# Minibinder design review: HEPN AbiU2-like domain-containing protein

Target sequence: MKFQIGDMVDVQLCKALKHEFLRCQEAFEEFAIKSKIMFVRNDGDRRTAYSCYNAYVRFIHHLYEFEMGAVIRDRLDTGNIAHTLADKYILSEMHRILRNRREAIIDGSAPDWENDLSYYPSQPPSDFAEKFRKIRNKSSGHVSYERPKMNITDFYRDYHKFVYLMYFEARSWWGRQFDVFPDLDEITAF

Starting binder sequence: MSEKIFTEEELLRGLEIIKKYNPNVSSATVDELYEKVARGGADNDSLYDYVVFFIVSELWKARI

Computed backbone of the complex, before any changes:
């Protein structure tokens, strides 16, 4: 269903996006806390590592769902979207983030701690959006005896930088502190 | 006020671990961040957020 910025569909979509971002942020913060315990405080065990792994899985899931909601809003259409087209939107967003960071470094407007162009490649990995979608799909809720083609560790090794840059971009727009926690309607019913 | 996940000491320790164990990050980059944090620069929220991002992104790579 086609819609316009500011109509009722867009208002409901923005509420859903805020909710999904808050879930994503909560998962990221848990991942960061458990990472700190494991490595910075050297005080973790297998249970802590399992909690860290689960927080990262939730972070990936909620970030992907948030980004899909942003794609719907960019298209102004709630209709179904083919995976290949959705992947193109996500890659385009990652490319925009990288380009903006690089341009800020080149023109001197970036903070002086963000001055290494080699950390920000000009293009994302061409398979980034596909791998992001597939790693999200891996946690479908069904128990499986088959080893998946990609596990979370491999995904972290190869793609976490880009996932985090995407999260940080989303946080700059959707993670602003509020005087009052947002009224998400369904949450206040509990 | 945002809740800070890392204290200054924890940020400095995380950077030390990355420098020691992550061969894919230049020592100059880590040293620059370390110096800024050691001088109290993480009171600036933008630097704090960047250093947390950097630590969280690079810390697990050293262990994988």
């Amino acid at each position: 269903m086609k819609f316009q910025i500011g109509d009722m569909v867009d208002v409901q979509l923005c509420k859903a996006l805020k909710h999904e971002f808050l879930r994503c942020q909560e998962a990221f913060e848990e991942f960061a806390i458990k990472s700190k315990i494991m490595f910075v405080r050297n005080d973790g065990d297998r249970r802590t590592a399992y909690s860290c792994y689960n927080a990262y899985v939730r972070f990936i899931h909620h970030l992907y769902e948030f980004e899909m909601g942003a794609v719907i809003r960019d298209r102004l259409d709630t209709g179904n979207i083919a995976h290949t087209l959705a992947d193109k939107y996500i890659l385009s967003e990652m490319h925009r983030i990288l380009r903006n960071r690089r341009e800020a470094i080149i023109d001197g407007s970036a903070p002086d701690w963000e001055n290494d162009l080699s950390y920000y490649p000009s293009q994302p990995p061409s398979d980034f959006a596909e791998k992001f979608r597939k790693i999200r799909n891996k946690s479908s809720g069904h128990v499986s005896y088959e080893r998946p083609k990609m596990n979370i560790t491999d995904f972290y090794r190869d793609y976490h930088k880009f996932v985090y840059l995407m999260y940080f971009e989303a946080r700059s727009w959707w993670g602003r502190q509020f005087d009052v926690f947002p009224d998400l309607d369904e949450i206040t019913a509990f | 006020m945002s809740e800070k996940i890392f204290t200054e000491e924890e940020l400095l320790r995380g950077l030390e671990i990355i420098k020691k164990y992550n061969p894919n990050v230049s020592s100059a980059t880590v040293d620059e961040l370390y110096e800024k944090v050691a001088r109290g620069g993480a009171d600036n929220d933008s630097l704090y957020d960047y250093v947390v991002f950097f630590i969280v992104s690079e810390l697990w790579k050293a262990r994988i």

All structures and effects described here are computed predictions, plausible but not verified by experiment.

## Variant 1

Ile5Phe + Ser46Arg + Val52Ile is predicted to bind far worse than the starting design. Binder Ile5 originally rests against target Glu29, Ala32 and Ile33, while binder Ser46 and Val52 graze target Trp113 and Tyr164, respectively. Every replacement is larger, so crowding is possible, but the variant has no reliable pose to check.

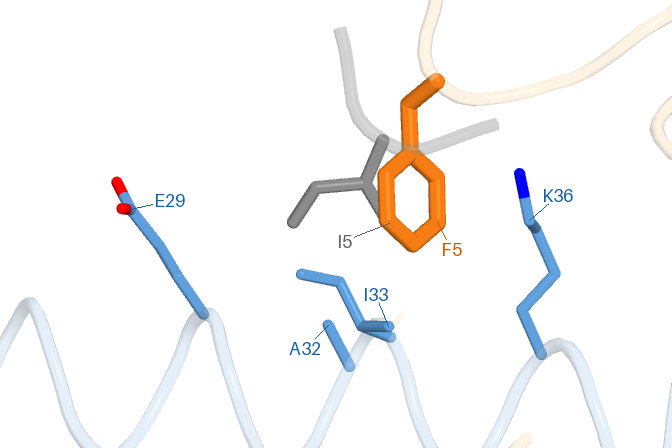
Ile5Phe beside target Glu29, Ala32, Ile33 and Lys36, with the old side chain gray, the new one orange and target residues blue. In every panel, a dashed line is a polar contact in that particular model; the discussion ignores those that don't recur across predictions.

## Variant 2

With Leu47Phe + Ser57Met, predicted affinity falls sharply. Both positions lie in the binder's third helix, where Leu47 meets target Trp113 and Ser57 makes a backbone hydrogen bond with target Tyr156. The variant's placement is uncertain, leaving the loss unexplained.

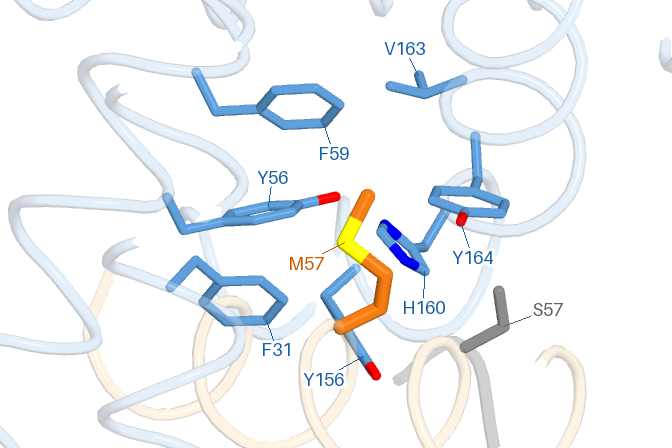
Ser57Met overlaid on the earlier pose, near target Tyr156, His160 and Tyr164.

## Variant 3

Ile17Val + Lys36Glu + Tyr50Arg + Phe53Tyr is predicted to be neutral and is not kept. Reversing the charge of binder Lys36 removes its salt bridge to target Asp112. Binder Arg50 may compensate, staying against target Trp113 while pairing with Glu114. Binder Tyr53 retains target Tyr164 and trades Tyr119 for His160, while binder position 17 remains peripheral.

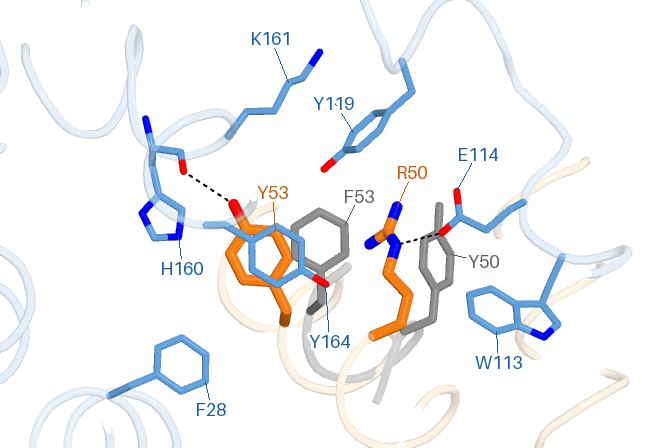
Phe53Tyr + Tyr50Arg among target Trp113, Glu114, Tyr119, His160 and Tyr164.

## Variant 4

Predicted binding is weaker with Gly14Arg + Glu32Ser + Asp49Trp + Arg63Ile. Binder Asp49 forms a salt bridge with target Arg171, which uncharged tryptophan cannot preserve, although it reaches target Phe28 and Glu29. The binder shifts, its Asp45 takes over the bridge, and its Glu10 and Arg13 leave target Val40. This rearrangement may cost more than it gains.

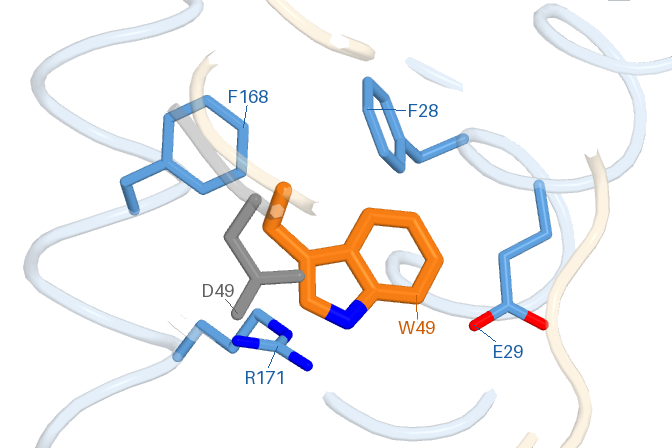
Asp49Trp with target Phe28, Glu29, Phe168 and Arg171.

## Variant 5

Ile5Lys + Glu10Gln + Leu33Phe + Tyr50Lys is predicted to be strongly deleterious. Binder Glu10 loses the charge that pairs with target Lys36, and lysines replace side chains lying against target Ile33 and Trp113. Binder Leu33, at the edge of that tryptophan, also grows. Any of these could hurt, and no dependable pose separates them.

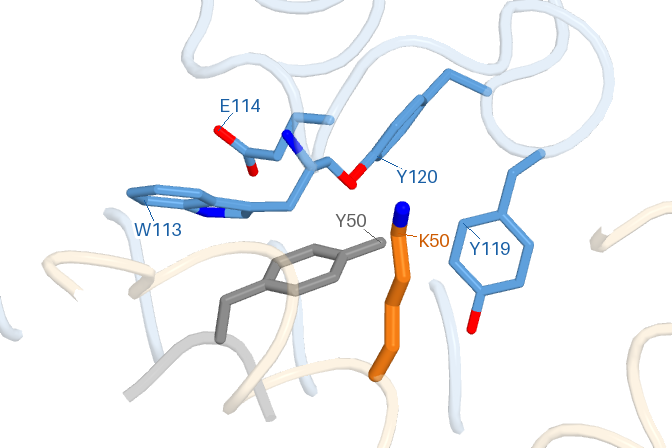
Tyr50Lys superimposed on the earlier pose, beside target Trp113, Glu114, Tyr119 and Tyr120.

## Variant 6

Predicted affinity drops steeply with Leu33Phe + Asn44Ile + Val56Asn + Arg63Ile. Binder Val56 normally sits against target Phe31 and Ala32, a nonpolar patch likely to suit asparagine's amide poorly. The other positions border target Trp113 or Phe39, and with the binding mode unresolved they remain suspects too.

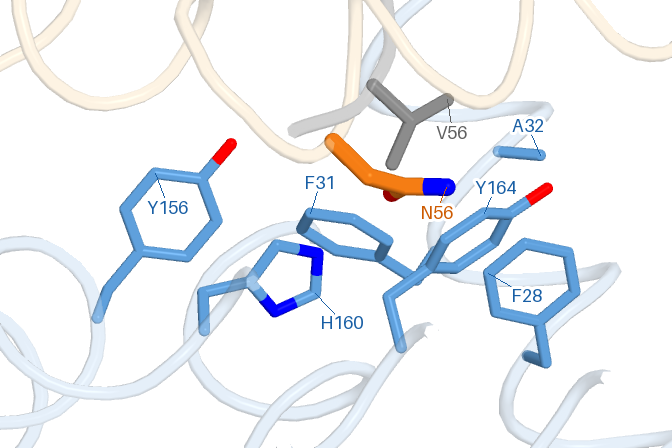
Val56Asn near target Phe28, Phe31, Ala32 and Tyr156.

## Variant 7

Arg13His + Ile64Leu leaves predicted affinity about level, so the starting design remains the running best. Binder His13 stays on target Val40 and adds a hydrogen bond to its backbone, while binder Leu64 still meets target Thr153. Hydrogen bonds from binder Val56 and Glu58 to target Tyr156 and Tyr119 disappear, perhaps cancelling the gain.

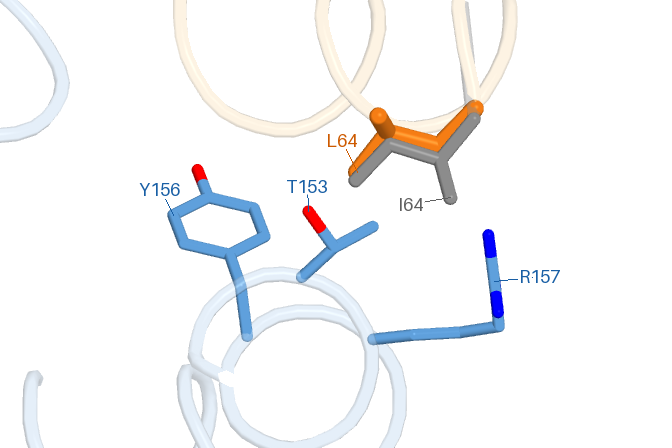
Ile64Leu beside target Thr153, Tyr156 and Arg157.

## Variant 8

Phe6Leu + Ser46Ile + Glu58Val is predicted to bind worse. The changes remove an aromatic ring from beside target Lys36, add bulk near target Trp113 and delete the carboxylate that hydrogen-bonds to target Tyr119. Each is a plausible cost, though the new complex is too uncertain to interpret.

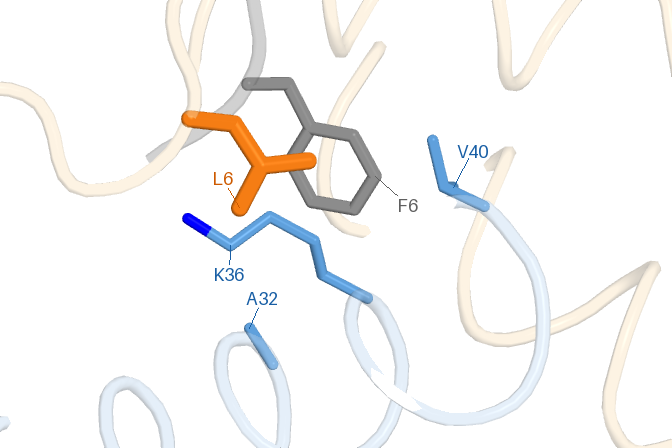
Phe6Leu with target Ala32, Lys36 and Val40.

## Variant 9

Predicted affinity rises with Phe53Ile + Lys61Tyr, which becomes the running best. Binder Phe53 lies against target Tyr119 and Tyr164, whereas isoleucine engages target Phe28, Tyr167 and Phe168, and binder Phe54 picks up the Tyr119 contact. Binder Lys61 only skims the surface, but tyrosine rests on target Arg157 and His160, hydrogen-bonding to the former's backbone and to the histidine. A closer fit at either position could explain the gain.

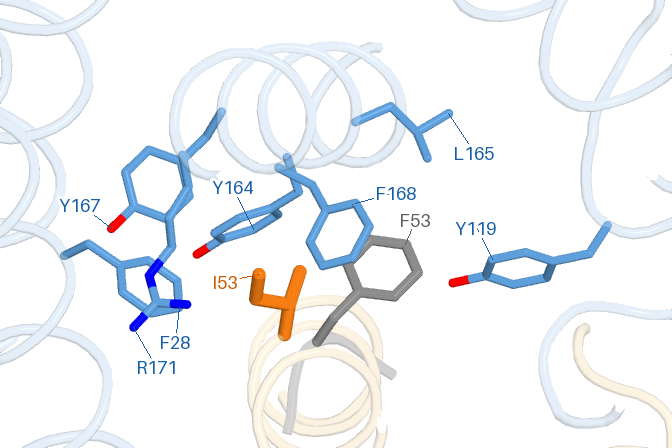
Phe53Ile among target Phe28, Tyr119, Tyr164, Tyr167 and Phe168.

## Variant 10

Ser57Met + Arg63Phe is predicted to be neutral against the new running best and is set aside. Binder Met57 gives up serine's hydrogen bonding to target His160 for broader contact with target Tyr119, His160, Lys161 and Tyr164. Binder Phe63 meets target Phe39, as arginine does, while binder Lys36 loses its salt bridge to target Asp112. Gains and losses may balance.

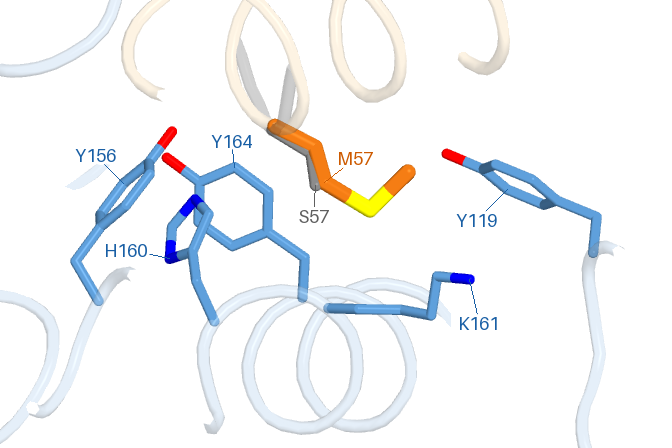
Ser57Met beside target Tyr119, His160, Lys161 and Tyr164.

## Variant 11

With Leu33Phe + Ile53Val, predicted binding is much weaker. No trustworthy pose emerges, but the shorter valine may underfill the space among target Phe28, Tyr167 and Phe168. Leu33Phe also appears in variants 5 and 6, so bulk in the binder's second helix is another credible cause.

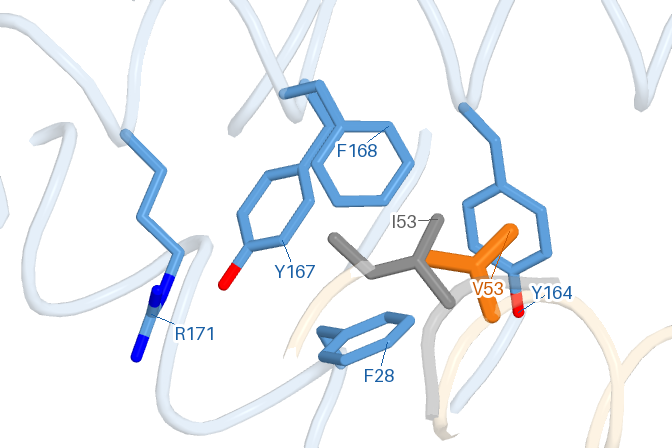
Ile53Val with target Phe28, Tyr164, Tyr167 and Phe168.

## Variant 12

Glu10Lys + Asp49Glu is predicted to bind far worse. In the running best, binder Glu10 pairs with target Lys36 and Arg41, which would probably repel a lysine. Asp49Glu keeps its charge, but the extra length may misalign the salt bridge to target Arg171. The variant cannot be placed reliably enough to test either idea.

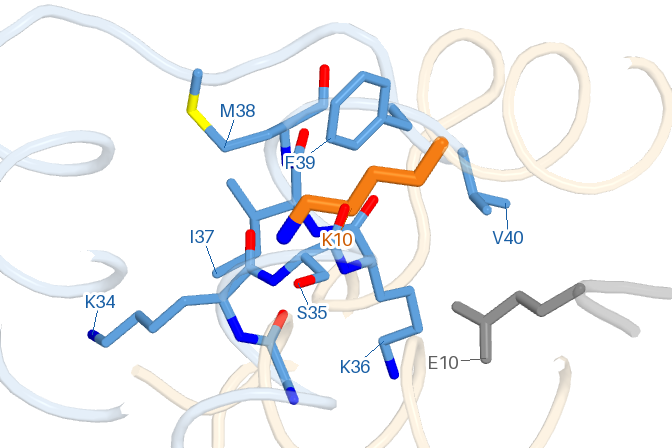
Glu10Lys overlaid on the earlier pose, near target Lys36, Phe39 and Val40.

## Variant 13

Glu32Asp + Asp45Glu + Arg63Phe is predicted to be beneficial and is carried forward. Binder Asp32 preserves a hydrogen bond to target Asn115, and binder position 45 has no lasting contact in either form. Binder Phe63 offers target Phe39 an aromatic partner, and binder Ile53 gains target Tyr164. These modest differences do not clearly explain the improvement, especially as Arg63Phe also occurs in neutral variant 10.

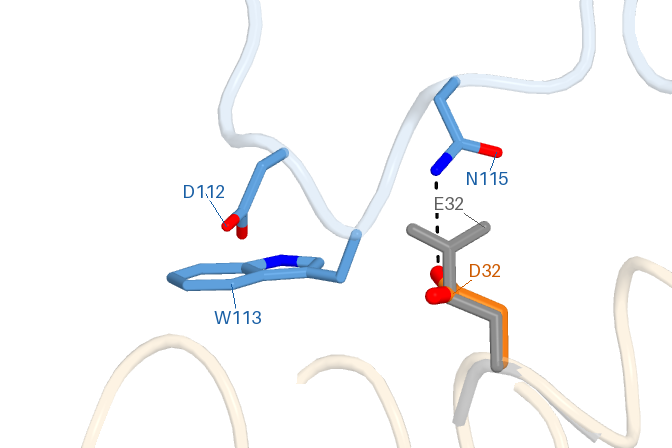
Glu32Asp near target Asp112, Trp113 and Asn115.

## Variant 14

Predicted affinity falls with Ser57Met + Ile64Leu. Methionine again widens contact at the expense of serine's hydrogen bond to target His160. At the binder's C-terminus, leucine keeps target Thr153 and Tyr156 but loses Arg157. Both changes have appeared in neutral variants, so their cost may depend on the surrounding sequence.

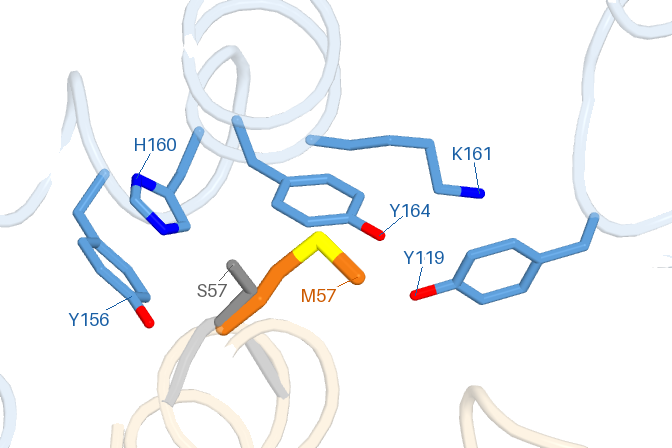
Ser57Met among target Tyr119, Tyr156, His160 and Tyr164.

## Variant 15

Predicted binding is stronger with Ile5Leu + Asn24Arg + Ser46Ala + Leu47Phe, making it the running best. Binder Ala46 and Phe47 contact target Trp113 like their predecessors, though a methyl group and an aromatic ring may suit the indole better. Binder Leu5 keeps target Glu29 and Ile33 but releases Ala32, and binder Arg24 finds no consistent partner. The contacts alone do not identify the cause.

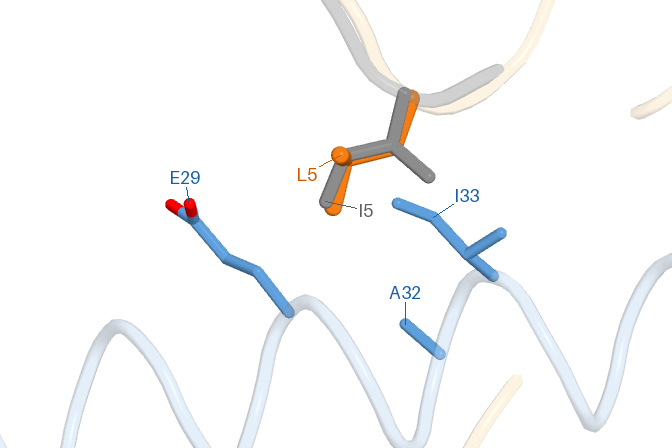
Ile5Leu beside target Glu29, Ala32 and Ile33.

## Variant 16

Glu45Asp + Ala46Met + Asp49Glu + Tyr50Ile is predicted to be highly deleterious. Binder Tyr50 lies against target Trp113, Glu114 and Phe168 and hydrogen-bonds to Tyr120, a role isoleucine cannot fully reproduce. Methionine may crowd target Trp113, and Asp49Glu may disturb the pairing with target Arg171, while Glu45Asp merely restores the starting residue. Without a settled pose, these explanations are tentative.

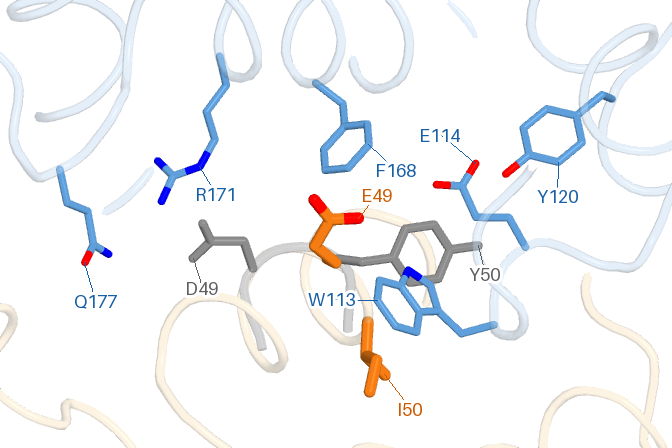
Asp49Glu + Tyr50Ile superimposed on the earlier pose, with target Trp113, Tyr120, Phe168 and Arg171.

## Variant 17

With Ala46Leu + Tyr50Val + Phe63Tyr, predicted affinity falls heavily. Binder Val50 still touches target Trp113 and Phe168 but loses Glu114 and the hydrogen bond to Tyr120. Binder Leu46 and Tyr63 keep their respective target partners, Trp113 and Phe39. Losing Tyr50 is the most visible explanation, although the variant does not isolate it.

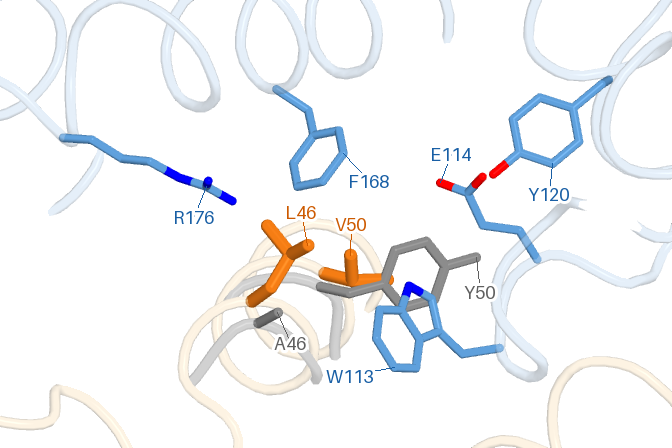
Tyr50Val + Ala46Leu near target Trp113, Glu114, Tyr120 and Phe168.

## The overall best design

Variant 15 is the overall best and is predicted to bind far better than the starting design. It carries Ile5Leu + Asn24Arg + Glu32Asp + Asp45Glu + Ser46Ala + Leu47Phe + Phe53Ile + Lys61Tyr + Arg63Phe.

Final binder sequence: MSEKLFTEEELLRGLEIIKKYNPRVSSATVDDLYEKVARGGADNEAFYDYVVIFIVSELWYAFI

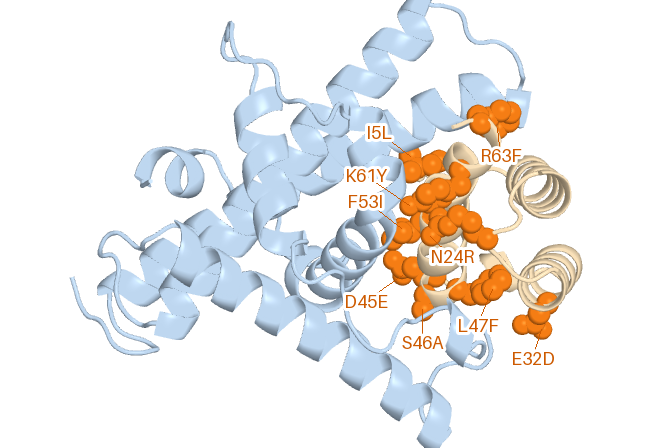
The final complex, with the target pale blue, the binder pale orange and side chains that differ from the start as orange spheres.

## What this target wants from a binder

The predictions favor an interface carried by the binder's third helix against the target's aromatic residues. Because changes always come in groups, individual preferences are inferences.

Around target Trp113, they favor a small residue at binder position 46, a hydrophobic one at 47 and tyrosine at 50, where arginine is tolerated in one combination. Binder Phe47 appears in both a gain and a large loss, so context matters.

Further along, branched nonpolar side chains at binder positions 53 and 56 suit the surface formed by target Phe28, Phe31, Tyr167 and Phe168. Binder Ser57 hydrogen-bonds to target His160. Binder Trp60, never varied, nestles among target Phe31, Phe39, Cys52 and Tyr156 and hydrogen-bonds to Ser35. Binder Tyr61 and Ile64 cover target Tyr156 and Arg157, and binder Phe63 covers target Phe39.

At the edges, the predictions favor an aliphatic residue at binder position 5 and acids opposite the target's basic residues: binder Glu10 for target Lys36 and Arg41, and binder Asp49 for target Arg171.

They argue against bulky residues at binder position 46, phenylalanine at 33, lysine or aliphatic residues at 50, and the tested replacements of Glu10 and Asp49. Valine at 53 and asparagine at 56 are suspect on thinner evidence, and methionine at 57 never accompanies a predicted gain.